# Editing a nanobody against an ARHGAP20 PH domain-containing protein

Target, an ARHGAP20 PH domain-containing protein from Muroidea: METHGEKATLFHGVRGSLLLEGPVEFRRGWRKKKRHLFLLNDLLVVSNNIHKKKFKIKYIIPLSYLWICDYADLVGGDNRTASKSIFLCWPMENFVATFCTKEQKKWWWFFLQ

Starting nanobody, numbered sequentially along its chain: QVQLVESGGGMVQPGGSLRLSCAASGFTFSGYNMAWVRRAPGKGPEWVSTISGSGGRAYYADSVKGRFTISRDNAKNTLYLQMNSLKPEDTALYYCARGVVISLYTGGIHAEYWGQGTQVTVSS

Predicted starting complex, target first:
């Protein structure tokens, strides 16, 4: 069953612009939510967890308004969660985005720069 | 009907160079990101490089950075891959693809259309 691949292909019909997609955990304060990221040419789209039966878009962020910081640099010290995290900031919103692995963080860091 | 036809593969010695071409037809070429994906014998597909529709942005796998250059000529509907400093590890069937998406969830590569591939063999 290709439910995840089918959702990723959904954005192809718009402009053939989807480049990268994958799971993420968004945190603000004590609240953590599993999300899914889709990178288009000039947009970052955040959706609910792909394991949910209903696909819902939570944010559509023009990359020109997106600021990112390496979260390990912000918190300092020996923090394993921060080593897999990027701080995302855009008008009126910010979240700590934590990826499953340092490798996944590296892919996102490279494409979002 | 979308068609992607690769050419320019061949046999070279380590350190050599090749330039691959992909002739595209059946769609508005400049409107789509295009990519090269390779498959070594007995292995799954590996993403090599992607270029934006305008040609203004290019992305490369770590294994090929600094050695390979993706480019496009939108007037000729042609995608290119210049491969320099070739290594035996670069031996693979190279595909031109439209709409490639890298999935960090599955670890897989998805594309809407693929060419037939052109073989690159690097051996002494």
């Amino acid at each position: 069953m290709e439910t995840h691949g089918e959702k990723a292909t959904l954005f192809h019909g718009v402009r053939g612009s989807l480049l990268l997609e994958g799971p993420v955990e968004f945190r603000r304060g004590w609240r953590k939510k599993k999300r899914h990221l889709f990178l288009l040419n000039d947009l970052l789209v955040v959706s609910n967890n792909i394991h949910k039966k209903k696909f819902k878009i939570k944010y559509i962020i023009p990359l020109s308004y997106l600021w990112i910081c390496d979260y390990a640099d912000l918190v300092g010290g020996d923090n394993r969660t921060a080593s897999k995290s990027i701080f995302l900031c855009w008008p009126m919103e910010n979240f700590v985005a934590t990826f499953c692995t340092k490798e996944q963080k590296k892919w996102w860091w490279f494409f979002l720069q | 009907q979308v068609q992607l036809v690769e050419s320019g593969g061949g046999m070279v010695q380590p350190g050599g160079s090749l330039r691959l071409s992909c002739a595209a037809s059946g769609f508005t070429f400049s409107g789509y990101n295009m990519a090269w994906v390779r498959r070594a014998p007995g292995k799954g597909p590996e993403w090599v490089s992607t270029i934006s529709g305008s040609g203004g942005r290019a992305y490369y796998a770590d294994s090929v950075k600094g050695r390979f250059t993706i480019s496009r000529d939108n007037a000729k509907n042609t995608l290119y891959l210049q491969m320099n400093s070739l290594k035996p590890e670069d031996t693979a069937l190279y595909y031109c693809a439209r709409g490639v998406v890298i999935s960090l969830y599955t670890g897989g590569i998805h594309a809407e259309y693929w060419g037939q591939g052109t073989q690159v063999t690097v051996s002494s």

Every structure and every effect on binding described here comes from computation, not experiment.

## 1. Candidate N33S

With N33S, is the binder predicted to hold the target more firmly?

Result: No, less firmly. In CDR1, the binder's Asn33 hydrogen-bonds to target Asn41, whereas serine only grazes target Gly16, Leu19 and Asn41. The longer amide side chain seems to fit this site better, and it stays.

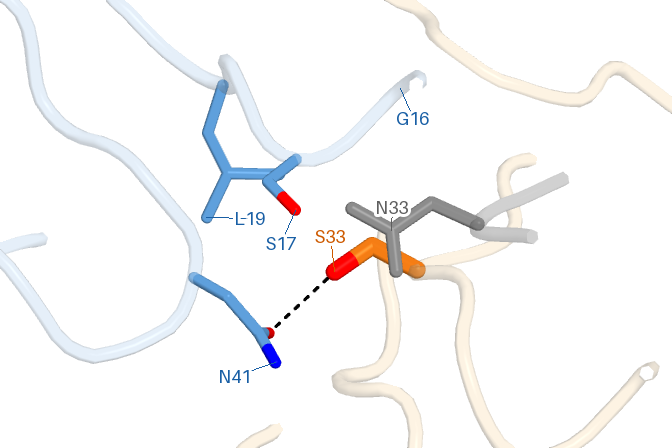
N33S beside target Gly16, Ser17, Leu19 and Asn41, with the old side chain gray, the new one orange and target residues blue. Here and below, any dashes link polar atoms that lie close in one sampled model; a bond that most other predictions lack is treated as absent in the text.

## 2. Candidate I102V

If the best design so far acquires I102V, which way does predicted binding move?

Result: Downward, so Ile102 stays. Either residue at this CDR3 position forms backbone hydrogen bonds with target Leu19 and Glu21 and rests against target Leu20 and Trp107. Valine, one carbon smaller, may fill that hydrophobic space less completely.

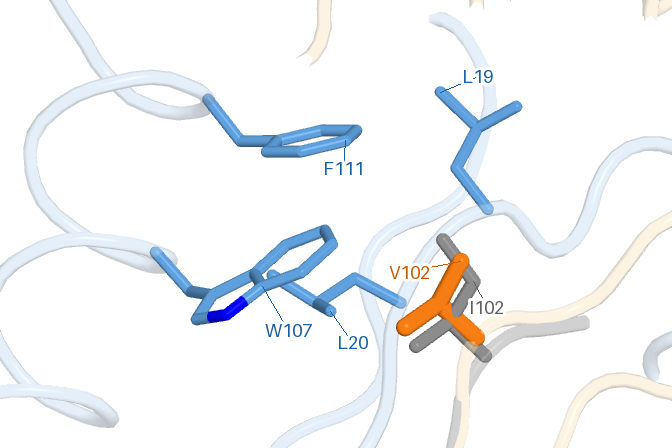
I102V with target Leu19, Leu20, Trp107 and Phe111.

## 3. Candidate Y59D

Rank Y59D against the best design so far: which is predicted to bind more strongly?

Result: Neither; they look equivalent, and the edit is not kept. In CDR2, Tyr59 lies against target Leu19 and Phe111. Aspartate retains only the Phe111 contact, but binder Arg57 gains a hydrogen bond to that residue's backbone, which may compensate.

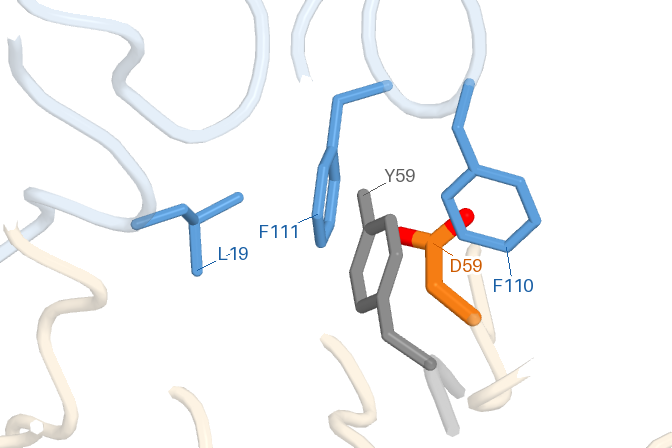
Y59D with target Leu19, Phe110 and Phe111.

## 4. Candidate I102F

True or false: I102F costs the binder some predicted binding?

Result: True, and the edit is dropped. Phenylalanine preserves the backbone hydrogen bonds but trades target Leu20 for Phe111. Binder Leu104 loses its hydrogen bond to target Gln104, and binder Tyr105 leaves target Pro23, suggesting that the ring displaces the loop. New contacts, from binder Trp47 to target Phe110 and a salt bridge from binder Glu112 to target Arg15, apparently fail to compensate.

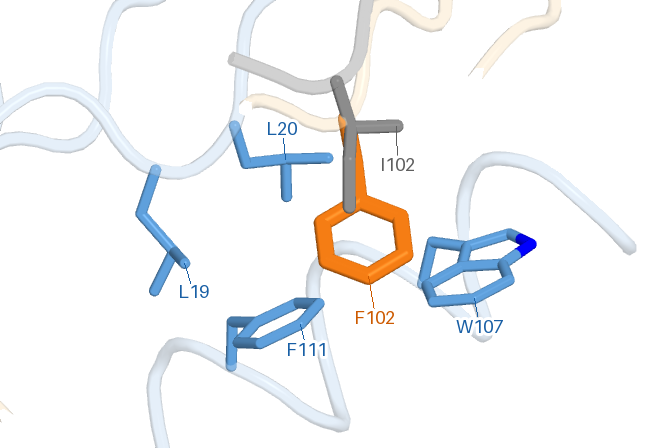
I102F with target Leu19, Leu20, Trp107 and Phe111.

## 5. Candidate R98H

Is R98H bad news for predicted binding?

Result: Yes, it is, so Arg98 stays. Neither arginine nor histidine at this CDR3 position touches the target consistently, so the contacts do not explain the loss. Arginine might help support the loop's shape.

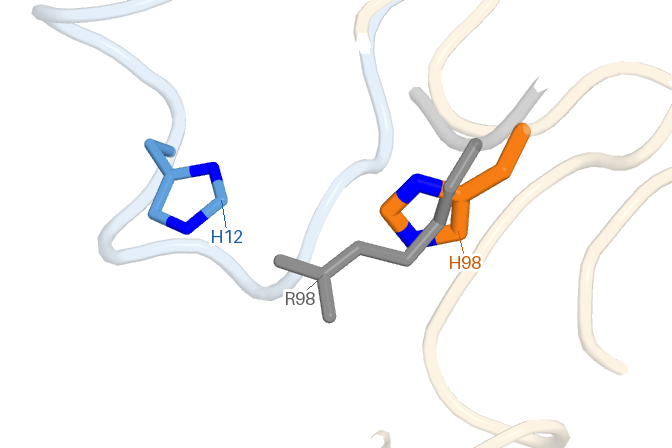
R98H with target His12.

## 6. Candidate S54N

Is the S54N candidate expected to bind less or more avidly than the best design so far?

Result: More avidly, and S54N is carried forward. Neither residue at this CDR2 position makes lasting contact with the target. Elsewhere, binder Thr106 meets target His4, while binder Arg98 approaches the like-charged target Arg15, normally an unfavorable pairing. These mixed, indirect changes leave the gain unexplained.

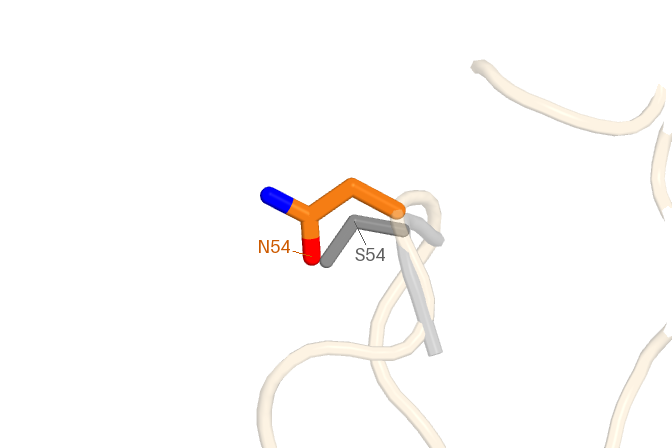
S54N, with no target residue near enough to draw.

## 7. Candidate S52T

Does adding S52T give the binder a firmer predicted hold?

Result: Yes, and it joins S54N in the best design so far. In CDR2, Ser52 has no steady partner on the target, whereas threonine settles against target Asn41. Its extra methyl group plausibly supplies that contact. Binder Arg98 also moves away from target Arg15, which may ease repulsion, although binder Tyr105 loses touch with target His4 and Pro23.

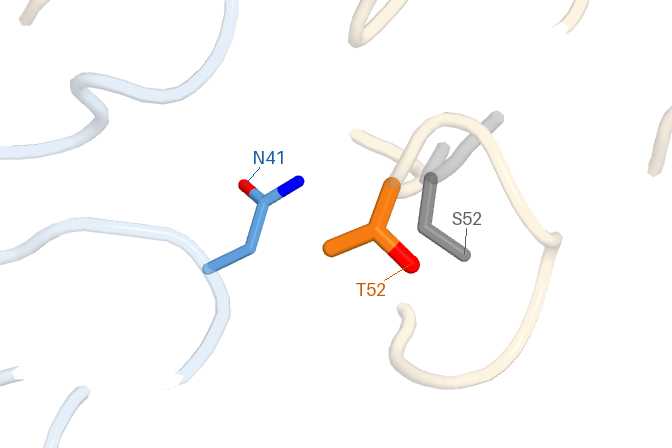
S52T with target Asn41.

## 8. Candidate G53S

Suppose the best design so far takes on G53S: where does modelled binding go?

Result: Probably nowhere; it stays flat, and Gly53 remains. Glycine and serine both merely brush target Asn41, so the added hydroxyl appears to find no useful partner.

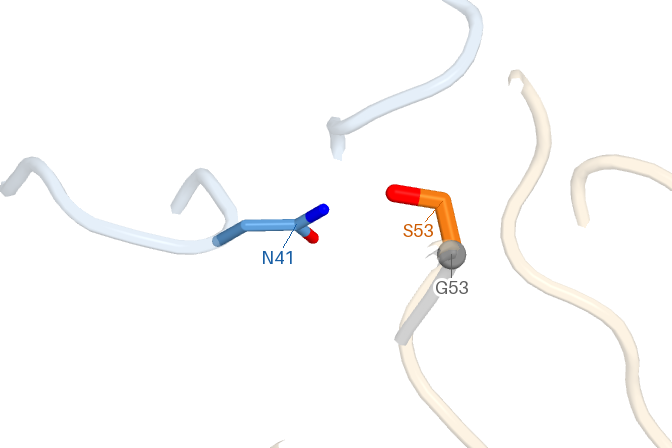
G53S with target Asn41.

## 9. Candidate E112T

Which is computed to bind more strongly, E112T or the best design so far?

Result: Neither stands out, so the edit is set aside. In CDR3, Glu112 leans on target Arg15, while threonine makes no persistent target contact. Glutamate's contact therefore seems to contribute little, despite the opposite charges.

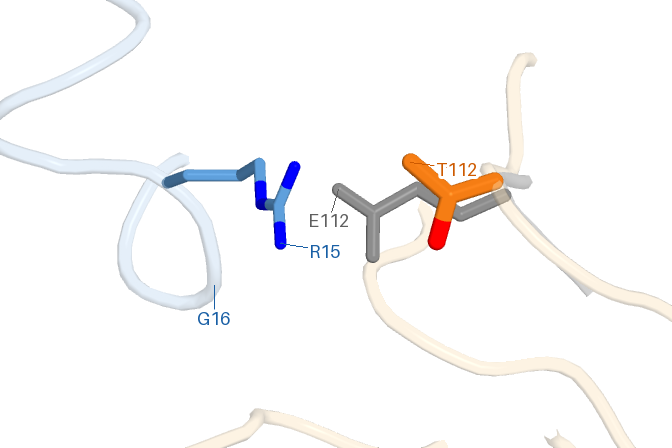
E112T with target Arg15 and Gly16.

## 10. Candidate N33S

True or false: with S52T/S54N in place, N33S reduces predicted binding?

Result: True, by a large margin, so Asn33 stays. It now hydrogen-bonds to target Asn41 and the backbone of target Ser17. Serine keeps a bond to Asn41 and exchanges Ser17 for the backbone of target Gly16. These contacts hardly explain so large a loss, but they suggest that asparagine's reach and shape matter beyond simply bonding to Asn41.

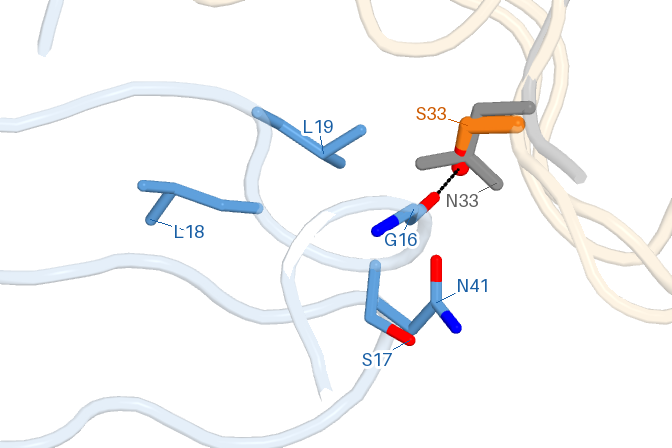
N33S with target Gly16, Ser17, Leu18, Leu19 and Asn41.

## 11. Candidate V101I

Does V101I spell bad news for expected binding?

Result: Yes, very bad news, and Val101 stays. Both side chains at this CDR3 position sit against target Leu18, so the contacts offer no explanation. Isoleucine's extra carbon, on a side chain already constrained by branching near the backbone, may be awkwardly placed.

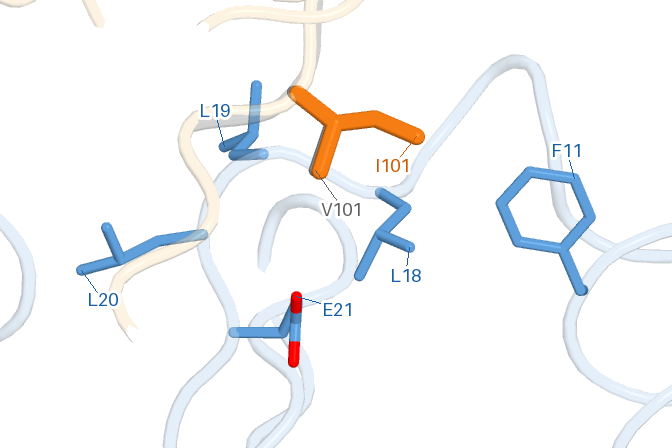
V101I with target Phe11, Leu18, Leu19, Leu20 and Glu21.

## 12. Candidate N33Y

Is N33Y predicted to bind less or more avidly than the best design so far?

Result: Far less avidly, and it is discarded. Tyrosine lies against target Leu19 but gives up asparagine's hydrogen bonds to target Ser17 and Asn41. Binder Thr52 also loses its contact with Asn41. A bulky ring seems a poor substitute for a compact amide among these polar groups.

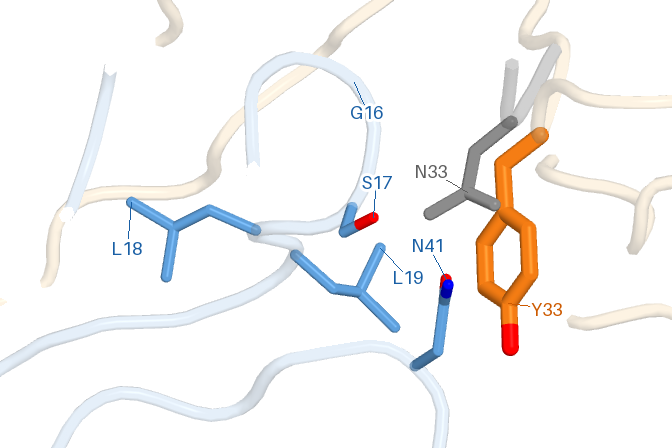
N33Y with target Gly16, Ser17, Leu18, Leu19 and Asn41.

## 13. Candidate S103N

Would S103N tighten the binder's modelled grip?

Result: No, it loosens it greatly, so Ser103 stays. This CDR3 serine hydrogen-bonds to target Glu21; asparagine touches Glu21 without that bond. Binder Tyr105 also shifts, abandoning target His51 for contacts with target Gly22 and Pro23 and a hydrogen bond to target His36. The short hydroxyl probably both suits Glu21 and helps position the loop.

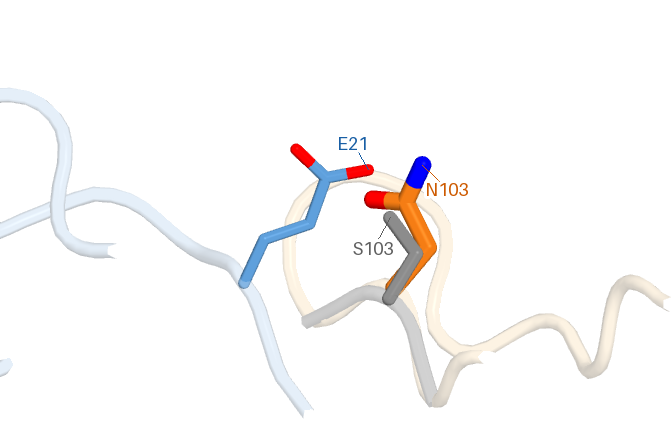
S103N with target Glu21.

## 14. Candidate V100W

If V100W enters the best design so far, in which direction does predicted binding move?

Result: Sharply downward, and Val100 stays. Both residues at this CDR3 position only skim target Leu18 and Leu19. However, binder Asn33 loses its hydrogen bond to target Asn41 and gains one to the backbone of target Leu18. Binder Trp47 and Arg57 newly reach target Phe110 and Asp42, respectively. The large indole may disturb its neighbors without adding useful contact itself.

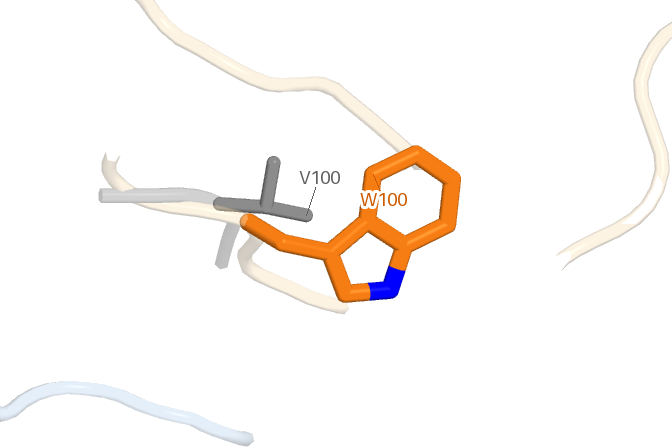
V100W, with no target residue near enough to draw.

## 15. Candidate E112D

Rank E112D against the best design so far: which has the stronger predicted binding?

Result: The candidate appears stronger, and E112D is carried forward. Aspartate contacts target Arg15, as glutamate does. In addition, the backbone of binder Gly99 now hydrogen-bonds to Arg15, binder Val101 presses against it, and binder Asn33 nestles against target Ser17. The shorter acid may hold the arginine where more of CDR3 can engage it.

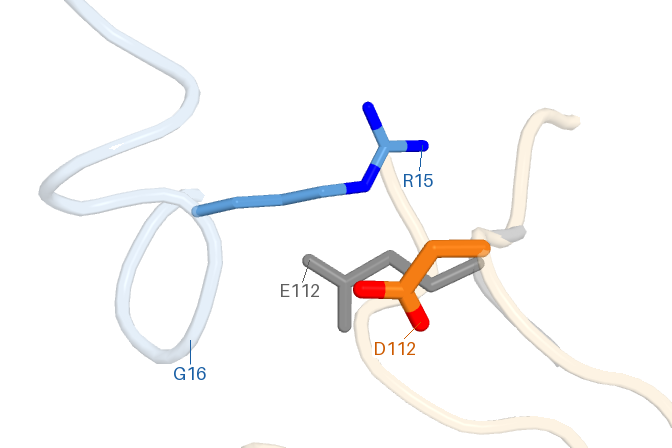
E112D with target Arg15 and Gly16.

## 16. Candidate V101L

True or false: V101L sacrifices some predicted binding?

Result: False; it stays about level, and the edit is not adopted. Binder Val101 touches target Arg15 and Leu18, whereas leucine leaves Arg15 and extends along target Leu18 through Glu21. Binder Asn33, Arg57 and Tyr105 gain contacts with target Leu19, Gln113 and Pro23, respectively, while binder Thr52 and Ile102 lose target Asn41 and Phe111. Gains and losses seem to cancel. Since leucine and isoleucine are the same size, shape probably separates their outcomes.

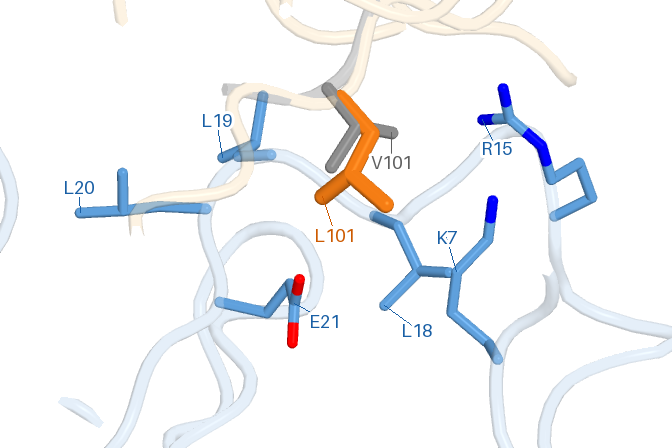
V101L with target Lys7, Arg15 and Leu18 through Glu21.

## What this target wants from a binder

The best design overall carries S52T/S54N/E112D and is predicted to bind far better than the start, with a confidently modelled interface.

Final sequence: QVQLVESGGGMVQPGGSLRLSCAASGFTFSGYNMAWVRRAPGKGPEWVSTITGNGGRAYYADSVKGRFTISRDNAKNTLYLQMNSLKPEDTALYYCARGVVISLYTGGIHADYWGQGTQVTVSS

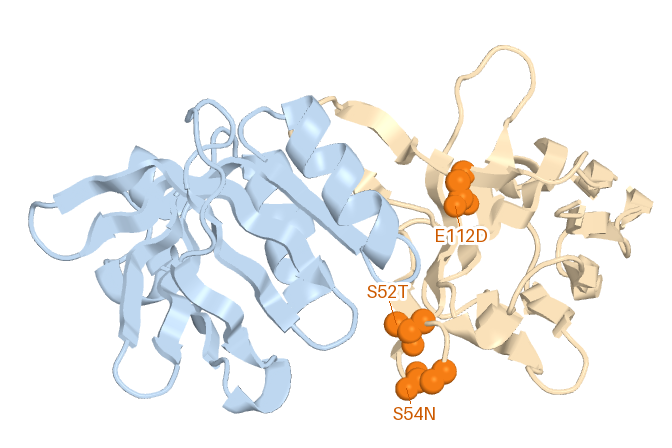
The final complex, with the target pale blue, the binder pale orange and the side chains changed by S52T/S54N/E112D as orange spheres.

The predictions favor a CDR3 that pairs its backbone with the target strand at Leu19 and Glu21, through binder Ile102 and Leu104. Their hydrophobic side chains cover target Leu20 and the helix around Trp107, with isoleucine preferred at 102 over valine or phenylalanine. Binder Ser103 supplies a small hydroxyl for target Glu21. Binder Tyr105 sits among target His4, His36, Ile50 and His51, while framework Trp47 and Asp62 meet the helix, the latter in a salt bridge with target Lys106. No edit tests those three residues or Leu104.

At the target's loops, the predictions favor compact polar side chains on the binder: Asn33 and Thr52 beside target Asn41, and Asp112 beside target Arg15. They also prefer binder Asn54 and Arg98, although neither has a steady target contact. Valine or leucine serves at binder position 101, and Y59D and G53S make little difference.

The predictions argue against serine or tyrosine at binder position 33, histidine at 98, tryptophan at 100, isoleucine at 101 and asparagine at 103. Against this target, adding or removing a single carbon can move predicted binding either way, so even conservative edits deserve checking.